# A nanobody against a polysaccharide deacetylase

Our target is a polysaccharide deacetylase from Pseudomonadota, and our binder is a nanobody, a single antibody domain with three binding loops, CDR1 to CDR3.

Here is the target: MNPTPIDDSQSWQLLADELDCWRALDRTPTLWWRDDDAEQDSEALQRLCRLSREFAIPLSLAVIPAGADESLRPLFQFTPRLQALQHGYSHQNHAPASKRKCELGDDRPLSDIMEQLSRGRVRLTQLLGQAFVPALVPPWNRLSEALVDQLQSQDFVGLSTLGPRQAEVASGLRLNHVHIDLINWREGRCFAGDAQVLGQLINHLRQRRLAEVDPQEATGLMSHHLAHDEGCWDFLERLFGFLDDQPVRWLTGAELFNPAG

And here is the starting nanobody: QVKLQESGGGLVQPGGSLRLSCASSVPVSSINNMGWYRQAPGKQRELVAGIDRDGLIAYADSVKGRFTISRDDAKNTVFLQMNSLTTEDTAVYYCNALLKIPGGGGEYWGQGTQVTVSS

Co-folded model of the target and the binder:
């Protein structure tokens, strides 16, 4: 029997303590919610959108253009705080087996990648209209540096990957990443546990408060509705309920990537 | 315990009108999202109209221009005015509410009211 060194109650208290530090400085933490891998309507996606409506929290949904269809329109129609980002093109791995998975890497001609991304942007614009914000979320959160330099010329306005950003803008793109993952991908592909997930949230908030990373980067929650177990769903409800009593501000995709609107 | 009570259903001729009411046991001003769903025989339940706390309204394409959702905070009631009804509108209509409760959120349904459009 292996007792846990930090229980869940302690982890929630540590989050409350960090938020108190922000309040003591008269600062409001900014957060955002990114969910990946949407293509078509599903029970899981409907459940995700219901959470957005239930708690009035904006949701930025990274949609795979090649698989997207008209079934998505009612979700955006009836979820007023839902916006779409672009999740690559087809979410296909083009990296060799010896390398980490990547759709948008150096493993094929840049011109082929740019053509696919442009086609995806046009498709999502036609499908979702004003609910689509043309910010790129690369599958597996990886892309080549050469591609980053070209995205603005393809009418992308932003880029979202993982971890604290090194600049607010790179190559004409607004950068806003995610810092919190609900899922332990390496061990069971299940909910990672309150202590681990809250630890990620607390760490990025603390680093922002102490100016160890960019204080202005909103702390991003990453979810994967198609991979959620009930632990993931339960945690989202508990987190959103907890934060509803705290002075935090949830940002939309438009606020993050296209603030002139 | 949140209770939602629908009323106003019935039999109506094509081209006619009905007004559905959904009375809430809690203040509708505390409800983040309220909506009307319908379920026709042999079909899945579908969202017809929604209204959120801020007054943002959405309609299904099949009812846009014919149906109007509204909210009366003083009466704790949400309404669905249904005009120019057709036989395709025949269904059981359900009221739905999404609201915050201590420790999380909740989803609540009424028991439904039958609307039948036939000549």

The site we will look at combines target residues R50, R53, E54, F55, Q77, F78 and D244, in helices, with A56, P80 and R81, in loops. Numbering runs sequentially along each chain and follows no antibody convention.

None of these nanobodies has been made or assayed; every structure and binding effect is a prediction. We compare each variant with the parent, meaning the best design so far.

## Around the three binding loops

We begin in CDR2 with A58->L, which gives a poorer predicted binder than the start. Leucine adds hydrophobic bulk, but neither design can be placed reliably on the target, so we have no contacts to explain the difference.

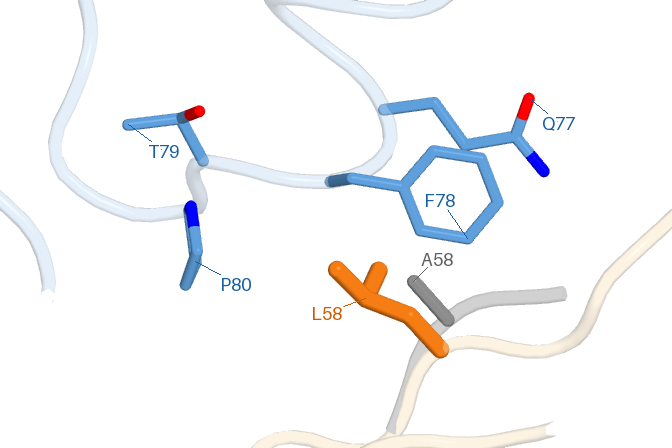
A58->L is shown with target Q77, F78, T79 and P80, with the old side chain in gray, the new one in orange and target residues in blue. Throughout, dashed lines are the polar contacts of just the one model drawn; the description keeps to bonds found in a majority of the models.

Over in CDR3, G105->H underperforms in silico. A flexible glycine gives way to a bulky ring, but with the binding geometry uncertain before and after, we cannot say which property matters.

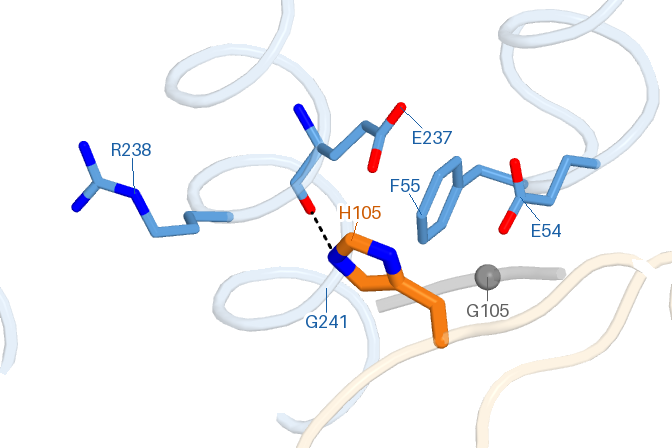
G105->H is shown with target E54, F55, E237, R238 and G241.

N33->E/K100->H, spanning CDR1 and CDR3, is a poorer predicted binder. Both substitutions shift the nanobody toward negative charge. Its placement stays unresolved, and we cannot separate their effects.

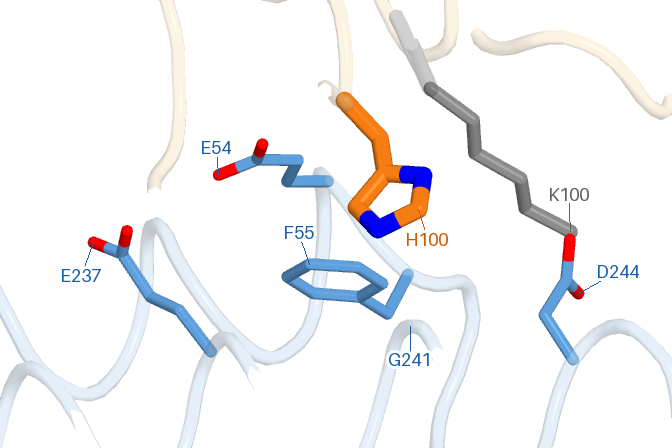
K100->H is shown with target E54, F55, E237, G241 and D244.

With D54->Q/E107->W, the design underperforms in silico. CDR2 and CDR3 each lose an acid, in exchange for an amide and a large aromatic ring, and there are no dependable contacts to interpret.

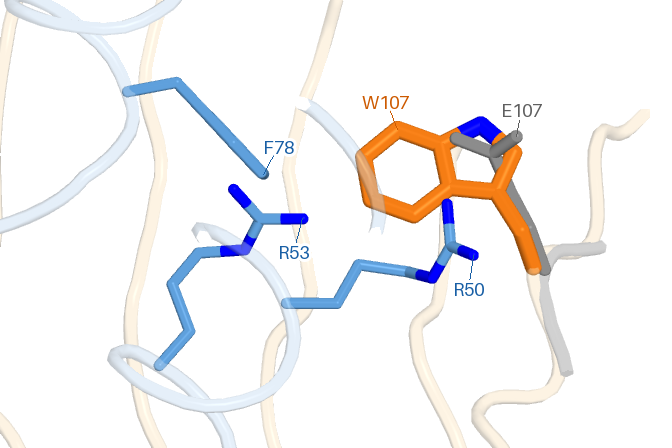
E107->W is shown with target R50, R53 and F78, with the old binder laid onto the new pose.

The pair N33->A/L56->I makes a poorer predicted binder. It trims a polar side chain in CDR1 and moves a hydrophobic branch in CDR2, without settling how the nanobody sits. The starting design is still our parent.

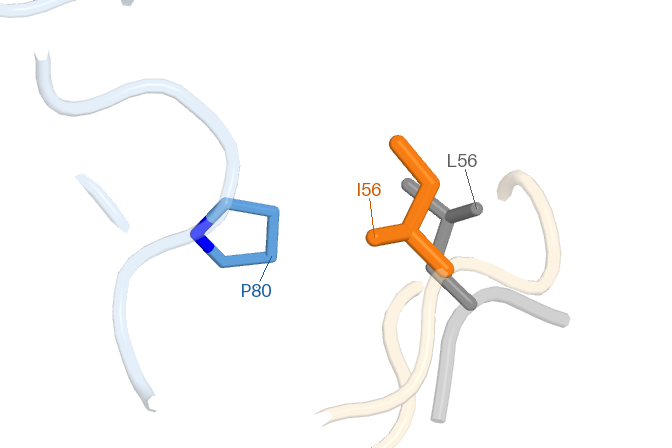
L56->I is shown with target P80.

## The CDR3 and CDR2 surfaces

Now take K100->P, in CDR3. It outperforms the parent in silico by a wide margin, and we carry it forward. Where the lysine design had no reliable placement, the proline rests against target F55. Its nonpolar ring suits an aromatic neighbor, and its restricted backbone may hold the loop in a useful shape. Histidine offers no such restriction, although we only saw it alongside another substitution.

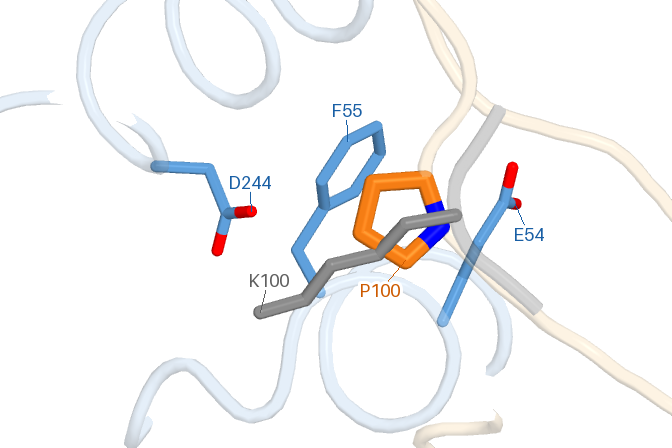
K100->P is shown with target E54, F55 and D244.

In CDR2, G50->D/D54->A yields a much poorer predicted binder. In the parent, binder G50 grazes target F78 and binder D54 forms a salt bridge with target R81; the variant has no well-defined position. Putting a charge beside an aromatic ring could hurt, as could removing the bridge, and this pair cannot tell us which dominates.

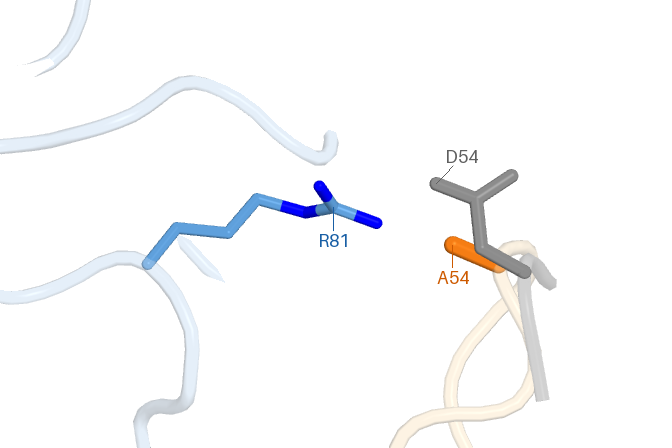
D54->A is shown with target R81, with the variant laid onto the parent's pose.

Back in CDR3, P102->S underperforms badly in silico. Neither proline nor serine makes a lasting contact with the target here, so contacts do not explain the result. Perhaps this proline supports the loop's shape.

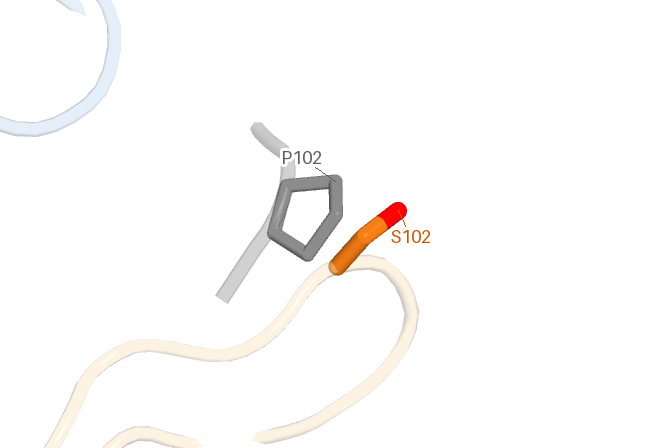
P102->S is shown, with no target residue close enough to be drawn.

What about G105->V? It is a far poorer predicted binder. This CDR3 glycine brushes target E54, F55 and E237, whereas with valine the whole placement becomes uncertain. Since histidine also fared worse here, we might infer that the position needs glycine's small size or its backbone freedom.

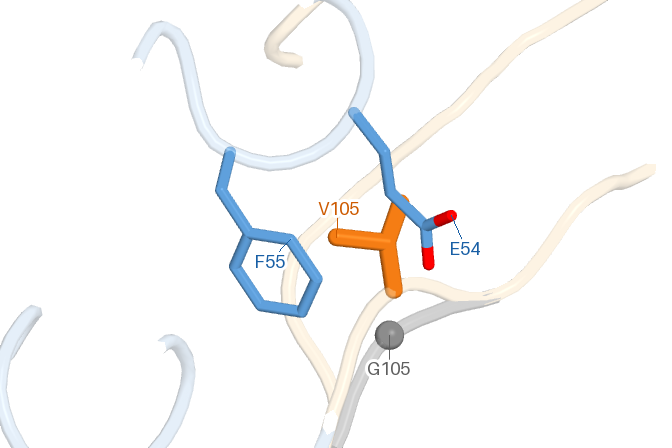
G105->V is shown with target E54 and F55, with the variant laid onto the parent's pose.

The variant L56->G/G103->S falls far below the parent in silico. Binder L56, in CDR2, has a glancing contact with target P80, while G103, in CDR3, has no consistent partner. After the change, no reliable binding arrangement remains. Lost hydrophobic surface or altered flexibility in either loop could be responsible.

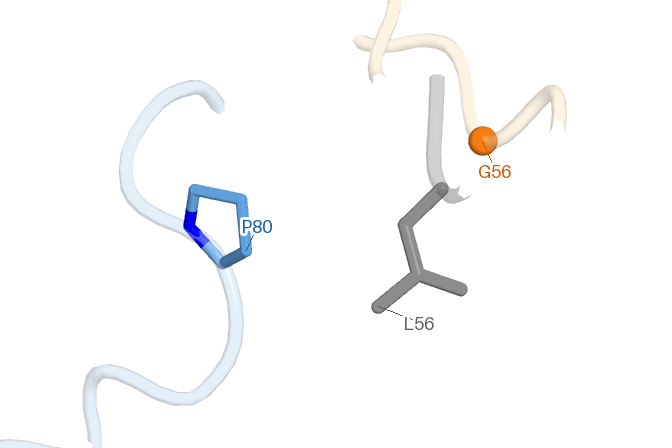
L56->G is shown with target P80.

With L98->W, in CDR3, we get a much poorer predicted binder. The leucine nestles against target R50, R53 and E54, charged residues whose carbon stems can offer a nonpolar surface. The tryptophan variant cannot be placed with confidence, plausibly because its ring is too large for that space.

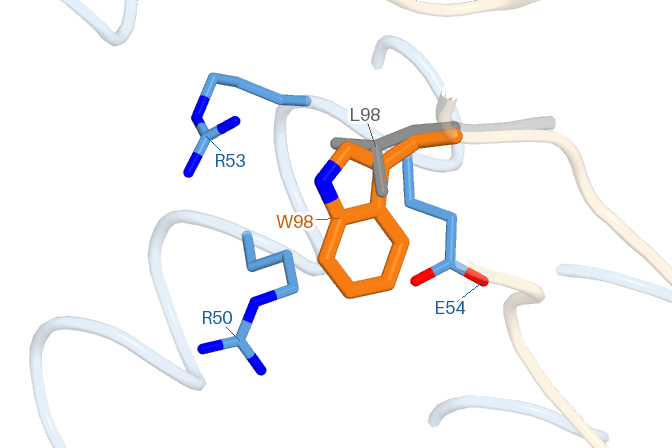
L98->W is shown with target R50, R53 and E54, with the variant laid onto the parent's pose.

Next door, L99->F/I101->T outperforms in silico and becomes the parent, with P100 retained. Locally, little changes: phenylalanine skims target E54 just as leucine did, and binder position 101 has no persistent contact either way. The new contact is in CDR2, where binder A58 now leans on target Q77. An aromatic ring and a more polar residue in CDR3 may adjust how the nanobody sits, but we cannot credit either alone.

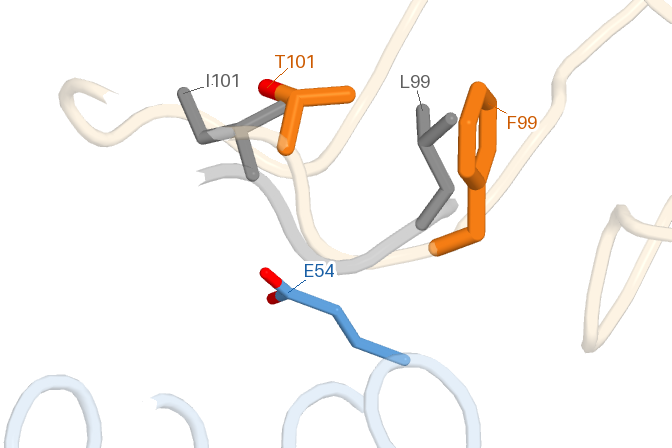
L99->F/I101->T is shown with target E54.

## CDR2 and CDR1, near target P80 and R81

Changing the binder's own arginine in CDR2, R53->S, makes a far poorer predicted binder. That arginine lies close to target R81, so you might expect its removal to relieve repulsion. Instead, the serine variant loses its defined placement. The contacts do not account for this; the arginine may help organize its own loop, where it sits between two aspartates.

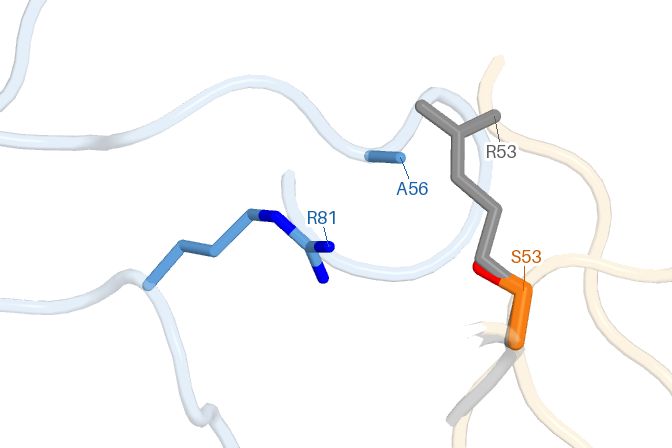
Binder R53->S is shown with target A56 and R81, with the variant laid onto the parent's pose.

One residue along, D54->H underperforms heavily in silico. The aspartate's salt bridge to target R81 disappears, histidine finds no steady partner, and binder A58 loses its contact with target Q77. The variants carrying glutamine or alanine here also fared worse, but this one isolates the position, and it suggests that the negative charge matters.

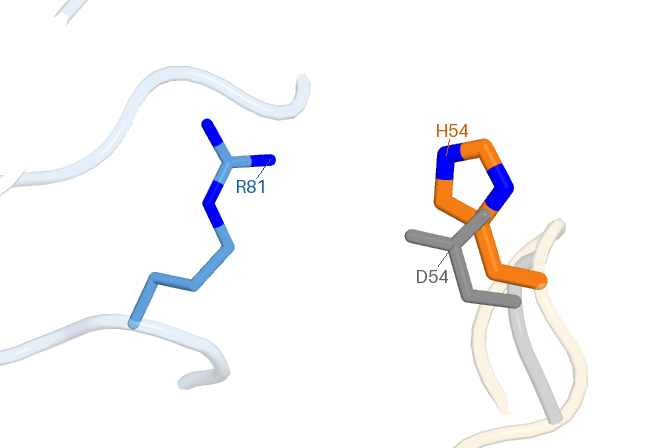
D54->H is shown with target R81.

In CDR1, N33->Y gives a better predicted binder, and we keep it. Asparagine lies against target R53. Tyrosine preserves that contact, reaches target P80 and forms a hydrogen bond to the backbone of target F78. A broad ring with a polar tip seems well suited to this spot. Glutamate and alanine lack that combination, though we saw them only in paired substitutions on the starting design.

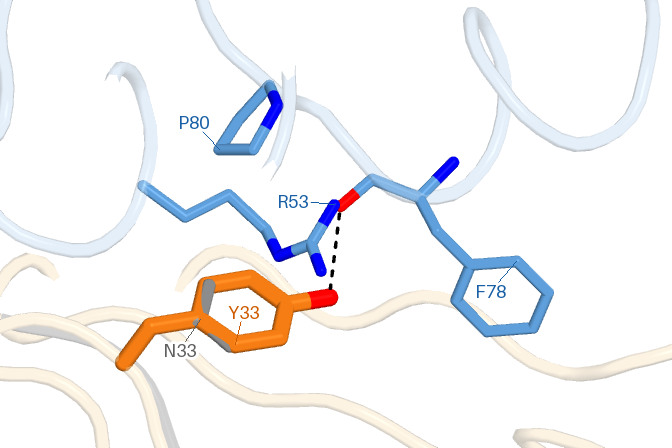
N33->Y is shown with target R53, F78 and P80.

## The whole interface

The best design overall carries N33->Y/L99->F/K100->P/I101->T. It is a far better predicted binder than the start, and its interface is modelled with confidence.

Here is its sequence: QVKLQESGGGLVQPGGSLRLSCASSVPVSSINYMGWYRQAPGKQRELVAGIDRDGLIAYADSVKGRFTISRDDAKNTVFLQMNSLTTEDTAVYYCNALFPTPGGGGEYWGQGTQVTVSS

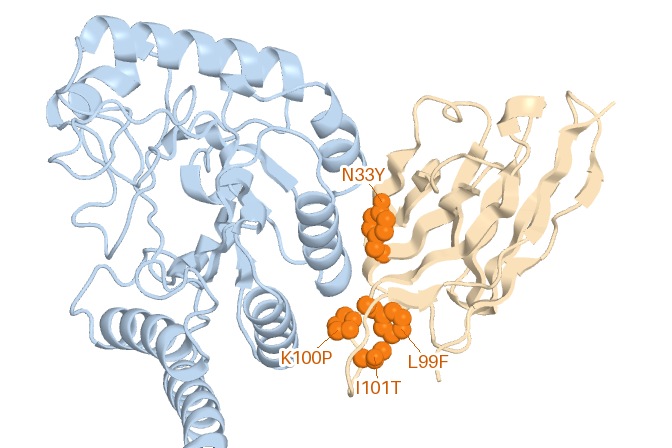
The whole final complex is shown with the target in pale blue, the binder in pale orange and the side chains that differ from the start as orange spheres.

So what does this target want from a binder? Along the target helix running from R50 to F55, the predictions favor modestly sized nonpolar side chains in CDR3: leucine at 98, against target R53 and E54, and proline at 100, against target E54 and F55. In CDR1 they favor tyrosine at 33, spanning target R53 and P80. Beside it, binder N32 touches target E54 and A56 and hydrogen bonds to the backbone of E54.

Facing target R81, the predictions favor acids. Binder D52 and D54 both form salt bridges to it, although only D54 was varied. Target F78 is covered by binder A58 and the framework residues L47 and A60, while target Q77 meets binder A58 and makes a backbone hydrogen bond with binder Y59.

The predictions argue against tryptophan at binder position 98, added bulk at 105 and loss of the acid at 54. They also favor keeping binder R53 and P102, whose value you would not guess from their contacts with the target.